Researcher: How does a nanobody grip a surface where greasy side chains sit among charged ones? That is the problem at this largely helical site on bacterial L-fucose mutarotase.

The target sequence is: MLKGISPLISPELLRFLMEMGHGDEIVFGDSNFPAASHAQRLVRADGHSITALLGAILPLFPLDYAVDYTAVLMVFRGDKEPDVWSKYKEILEIWSDGNKQFLTLPKPDFYERAKKAHCIVATSESEGFANMIIRKGVIRL

The starting nanobody is: EVQLVESGGGLVQAGESLRLSCAASGSTSGIKWMGWYRQPPGKQREGVAAILRDGSTMYAESVKGRFAISKANAKNTVYLQMNSLRPEDTAVYYCKVGTSRGIYWGQGTQVTVSS

Co-folded model of the target and the binder:
Amino acid sequence: MLKGISPLISPELLRFLMEMGHGDEIVFGDSNFPAASHAQRLVRADGHSITALLGAILPLFPLDYAVDYTAVLMVFRGDKEPDVWSKYKEILEIWSDGNKQFLTLPKPDFYERAKKAHCIVATSESEGFANMIIRKGVIRL
Amino acid sequence: EVQLVESGGGLVQAGESLRLSCAASGSTSGIKWMGWYRQPPGKQREGVAAILRDGSTMYAESVKGRFAISKANAKNTVYLQMNSLRPEDTAVYYCKVGTSRGIYWGQGTQVTVSS
Repeated sequence: MLKGISPLISPELLRFLMEMGHGDEIVFGDSNFPAASHAQRLVRADGHSITALLGAILPLFPLDYAVDYTAVLMVFRGDKEPDVWSKYKEILEIWSDGNKQFLTLPKPDFYERAKKAHCIVATSESEGFANMIIRKGVIRL
Repeated sequence: EVQLVESGGGLVQAGESLRLSCAASGSTSGIKWMGWYRQPPGKQREGVAAILRDGSTMYAESVKGRFAISKANAKNTVYLQMNSLRPEDTAVYYCKVGTSRGIYWGQGTQVTVSS
């Protein structure tokens, strides 16, 4: 463990977060997401929700301000948005300096974008349609 | 529309404590969370702490164990108890509130910690 680094962030996850450059993406897959078959680099975060991981990562992770969205979500086709999306908005609002919306992609496009991401985090998030992609920005020193 | 009024800032010596307050008024029934940001001299604004409607709290790792966020629901007021202050905690502290209608910021209160 390191001072200032949440214990939810494994050494391997921390390495990948540090390796990412401006514009690189990281994917958080819910429990049904085909993370292992789609990842260039796979990190397992079994036993953790996507919301818990976001709360640990976002204090360290600069979101890309060159785009006008905070995260990419997979399109939901139904009467009601998944409840977890409102939790994502709250966490992103708390830890980011901006009021931006989500970008949504149809499943085939989401999967293709996920294959190009720097890494995919496999989680135990049990809510459906909970997959998320965030994009690394620039740290201004 | 939400109006935020911060108070409690000031000049203190290292090791001392301060308590910040932020009172929300206006259309407060839609508040989802309340929190604190700070902007150190010459640096970007950074998140410090937040408290959600259900009372759960989140902290930046740099302040965990020293700062405590709390709220008084009847007053729509959020507090930041800052203990064991360090010169590095010197910043303008901003109240921030998330609502169903958007994000609102206070005007900021200066906290200066001298060695």

Modeller: The structures and binding effects here are a prediction model's plausible guesses, not measurements. Numbering runs sequentially along each chain, not by an antibody scheme. Each round is compared with the template, the best design so far.

Researcher: The first round pairs K32L with L52Y. In the binder's CDR1, K32 forms a salt bridge with target E93, while L52 in CDR2 grazes target E90 and I94.

Modeller: The pair ranks far lower, with no reliable docking. Leucine cannot keep the salt bridge and tyrosine may crowd the helix, but the blame cannot be divided.

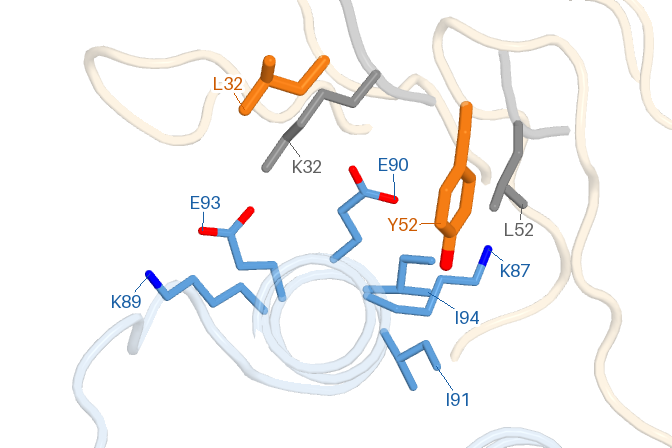
K32L and L52Y near target E90, E93 and I94, with old side chains gray, new ones orange and target residues blue. Here and below, any dashes link polar atoms that lie close in one sampled model; the description keeps to bonds found in a majority of the models.

Researcher: What about A50L? This CDR2 alanine rests against target I94.

Modeller: It is predicted to destabilize the complex severely. No convincing arrangement emerges, probably because the space beside I94 fits a methyl group and little more.

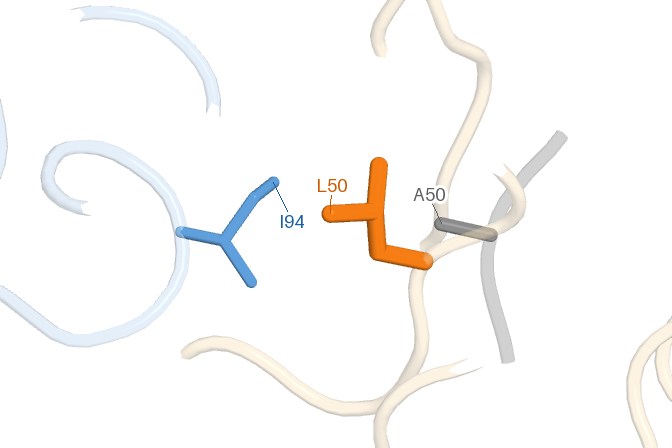
A50L beside target I94.

Researcher: In CDR3, K96 hydrogen-bonds to the backbone of target E93 and S96. What does K96S do?

Modeller: Predicted binding is much weaker, and the placement becomes uncertain. Serine is presumably too short to reach the carbonyls that lysine's charged tip can engage.

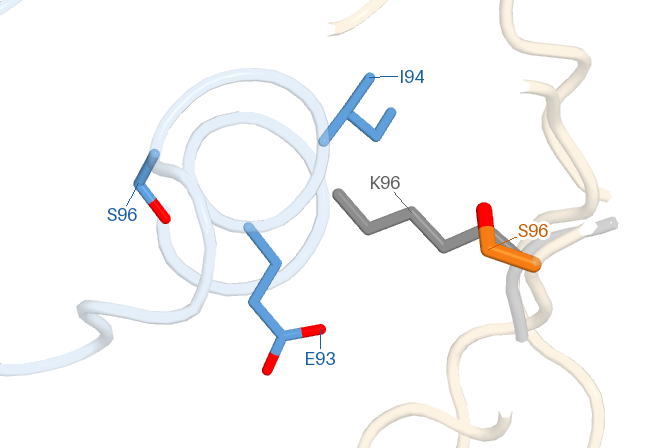
K96S with target E93, I94 and S96.

Researcher: Next come K32R and Y59F together. K32 pairs with target E93, and Y59 in CDR2 only brushes target W95.

Modeller: This design ranks higher and becomes the template. F59 still brushes W95, while R32 lies near the target's like-charged K89. Those contacts do not explain the gain, and this round alone cannot credit either mutation.

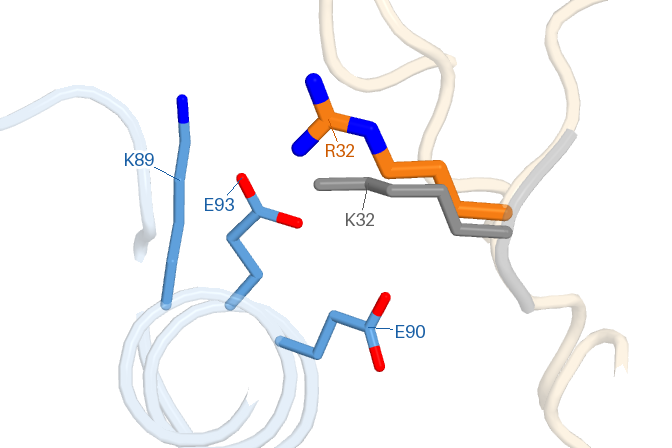
K32R near target K89, E90 and E93.

Researcher: And W33F with M58V? W33 in CDR1 lies against target E90, E93 and I94 and hydrogen-bonds to E93. M58 in CDR2 contacts target I91.

Modeller: Together they are predicted to be strongly deleterious, leaving no dependable model of the complex. Phenylalanine lacks tryptophan's breadth and ring NH, and valine lacks methionine's reach. Either loss could be responsible.

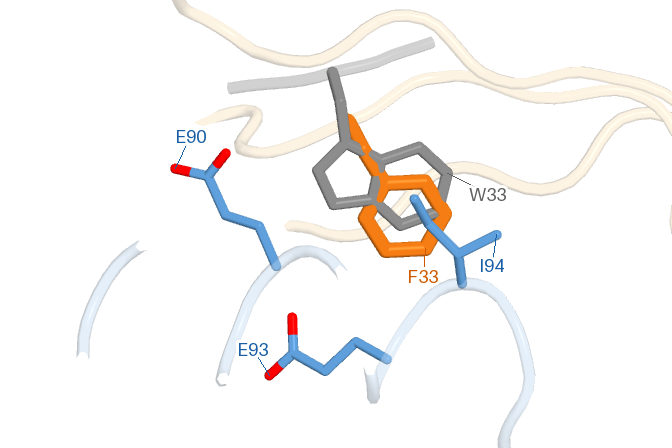
W33F against target E90, E93 and I94.

Researcher: Take M58R alone, replacing that methionine beside target I91.

Modeller: It ranks far lower, without a trustworthy binding geometry. Arginine has the length, but likely pays to bury its charge against a hydrophobic patch.

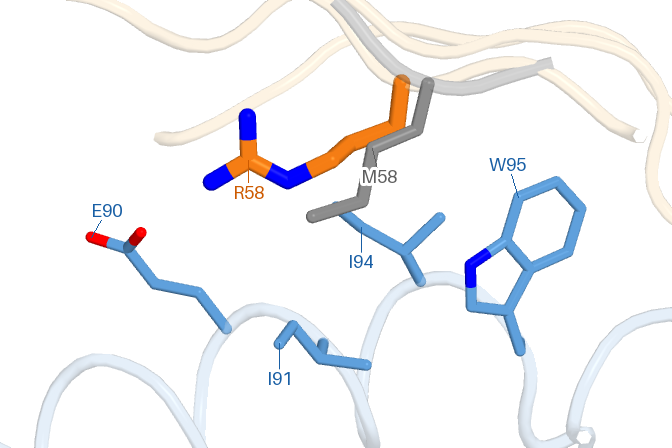
M58R near target I91, I94 and W95.

Researcher: How does L52F fare, given the leucine's light contact with target E90 and I94?

Modeller: It is predicted to bind worse. The ring does press against target K87, E90 and I94, and binder R32 and S56 gain a salt bridge to E93 and a hydrogen bond to K87, respectively. The added contacts leave the drop unexplained, though a rigid ring may fit awkwardly here.

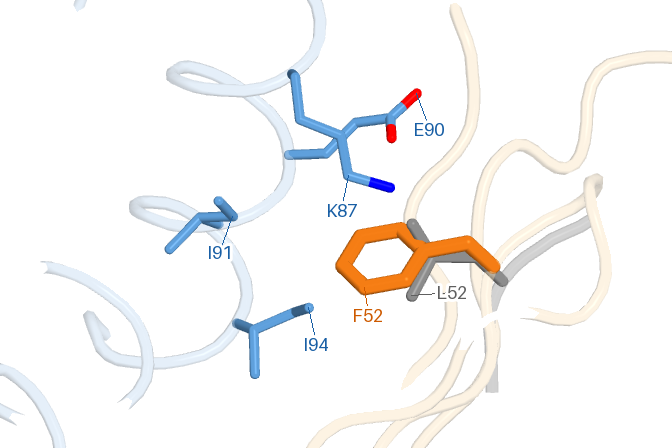
L52F among target K87, E90, I91 and I94.

Researcher: F59W enlarges a residue that just skims target W95. What follows?

Modeller: The mutation is predicted to be neutral, so the template keeps F59. Tryptophan makes only glancing contact with target P59 and W95, suggesting a peripheral position. Binder R32 also pairs with target E93, with no net gain.

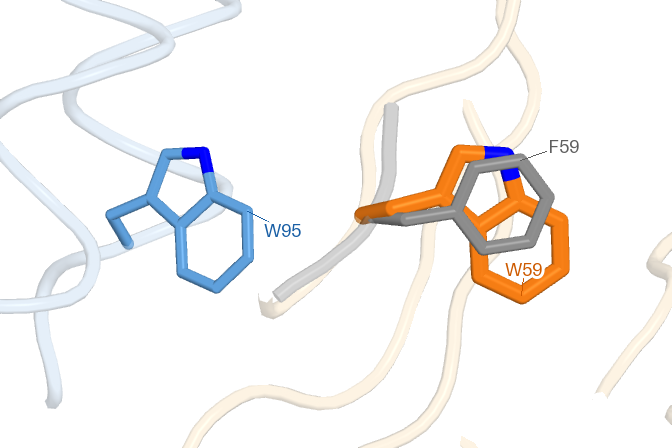
F59W beside target W95.

Researcher: What happens with K96A, at the lysine that bonds to the backbone of target E93 and S96?

Modeller: The design ranks much lower and has no clear docking. Alanine and serine both remove the reach and the charge, so one or both of those properties probably matter.

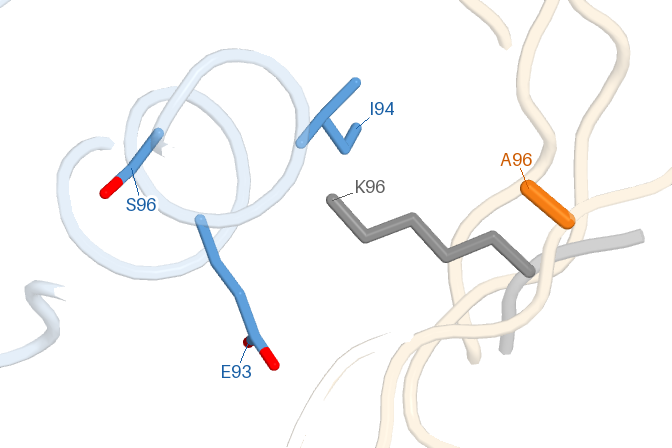
K96A with target E93, I94 and S96.

Researcher: Also in CDR3, I103 leans on target E93. What about I103L?

Modeller: It is predicted to strengthen binding and is carried forward. Leucine touches target N99 as well as E93, and binder R32 gains the E93 salt bridge, although binder Y37 and K96 lose hydrogen bonds to the target's S96 backbone. Moving the branch farther from the main chain may let the side chain settle better.

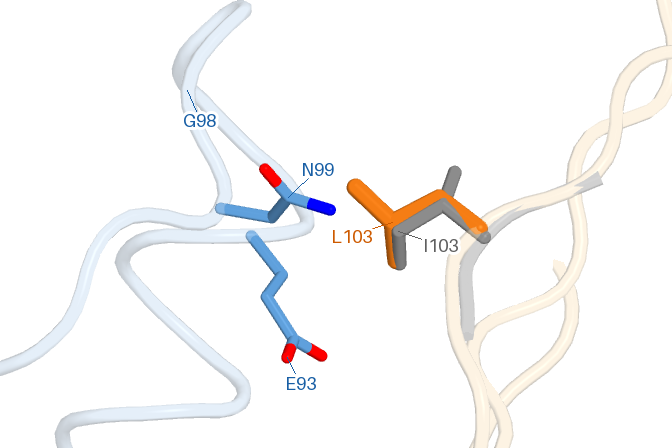
I103L near target E93, G98 and N99.

Researcher: In this template, L52 sits against target K87 and E90. How does L52H compare?

Modeller: It is predicted to weaken binding sharply, and no reliable complex forms in the model. Every design with a ring here has ranked lower, suggesting that leucine's flexible, aliphatic shape fits better.

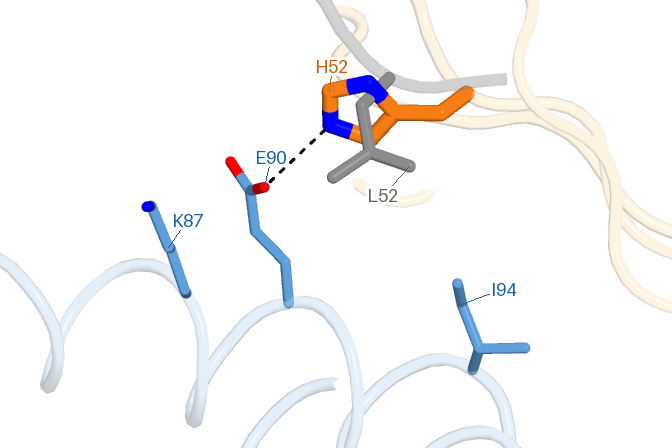
L52H near target K87, E90 and I94.

Researcher: F59Y restores the original tyrosine where phenylalanine brushes target W95. Does the hydroxyl matter?

Modeller: The ranking is essentially unchanged, and F59 stays. Tyrosine makes the same faint contact. This suggests that K32R supplied the earlier gain, although the background now differs.

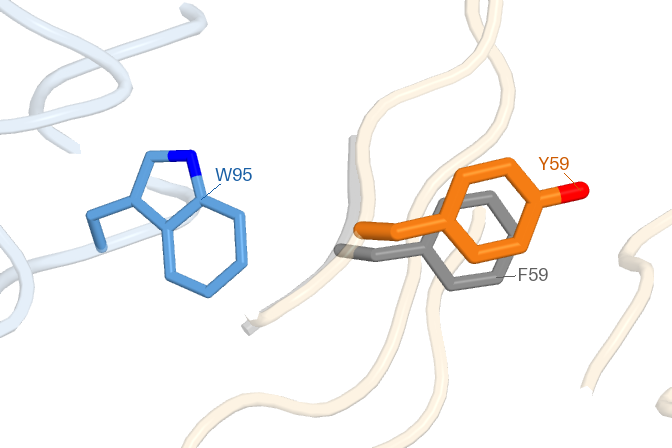
F59Y beside target W95.

Researcher: S56 in CDR2 hydrogen-bonds to target K87. What is the effect of S56I?

Modeller: Much worse binding is predicted. Isoleucine hardly reaches K87 and cannot accept a hydrogen bond through its side chain, which likely accounts for the loss.

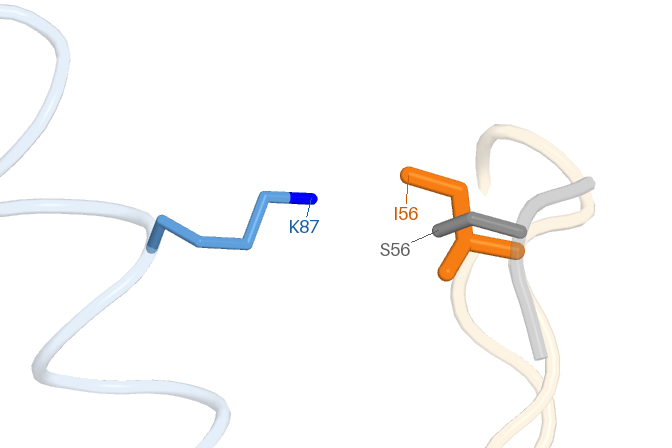
S56I beside target K87.

Researcher: Nearby, binder D54 forms a salt bridge with that same lysine. What about D54R?

Modeller: This is predicted to be highly deleterious. Arginine finds no lasting target contact, and binder L52 loses its contact with K87. Turning attraction into repulsion plausibly pushes the loop and the lysine apart.

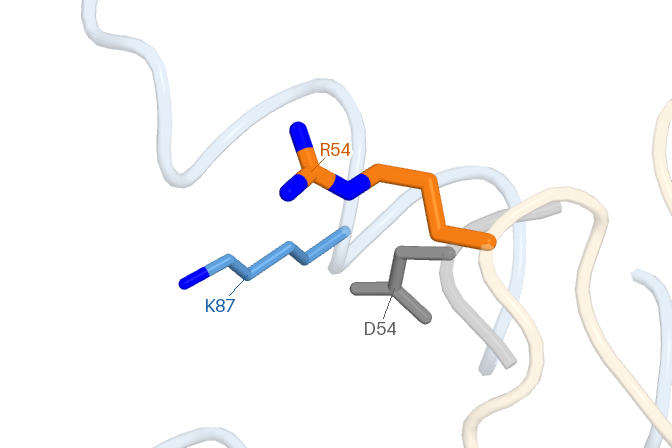
D54R beside target K87.

Researcher: And R53S? This CDR2 arginine has no consistent contact with the target.

Modeller: It is predicted to be beneficial and joins the template. S53 hydrogen-bonds to target E90 through both its side chain and its backbone. The small residue probably lets the loop approach the glutamate closely.

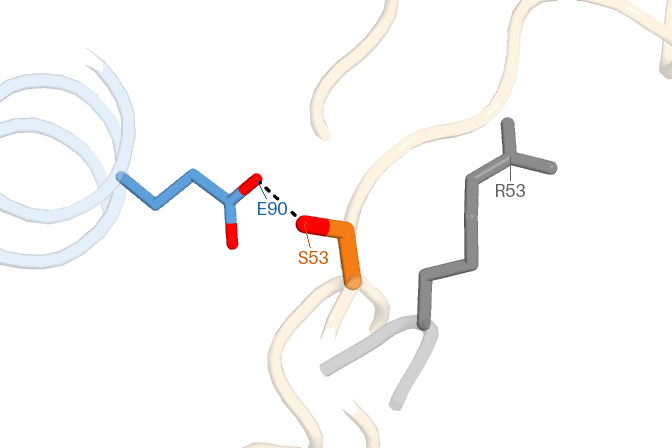
R53S beside target E90.

Researcher: Which design comes out best overall?

Modeller: The one carrying K32R, Y59F, I103L and R53S. It ranks far higher than the start, and its interface is predicted with confidence.

Its sequence is: EVQLVESGGGLVQAGESLRLSCAASGSTSGIRWMGWYRQPPGKQREGVAAILSDGSTMFAESVKGRFAISKANAKNTVYLQMNSLRPEDTAVYYCKVGTSRGLYWGQGTQVTVSS

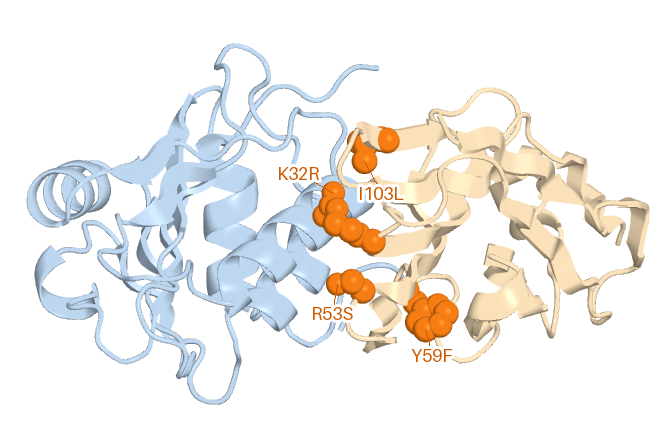
The whole final complex, with the target pale blue, the binder pale orange and side chains that differ from the start as orange spheres.

Researcher: So what does this target want from a binder?

Modeller: The predictions favor a close hydrophobic fit around target I91, I94 and W95. The binder supplies it with a tiny A50, an aliphatic L52, a long uncharged M58 and the aromatic W33 and framework Y37. W33 was changed only alongside another residue, and Y37 never was, so their roles rest mainly on modelled contacts.

Around that core, they favor matched polar partners. Target K87 suits an acid at binder position 54 and a small hydroxyl at 56, while target E90 suits serine at 53. Target E93 takes a salt bridge from binder R32, a backbone hydrogen bond from the long, charged K96, and packing from L103. Binder position 59 tolerates all three aromatics tried.

The predictions argue against bulk at binder position 50, rings at 52, positive charge at 54 or 58, a greasy side chain at 56 and a short one at 96.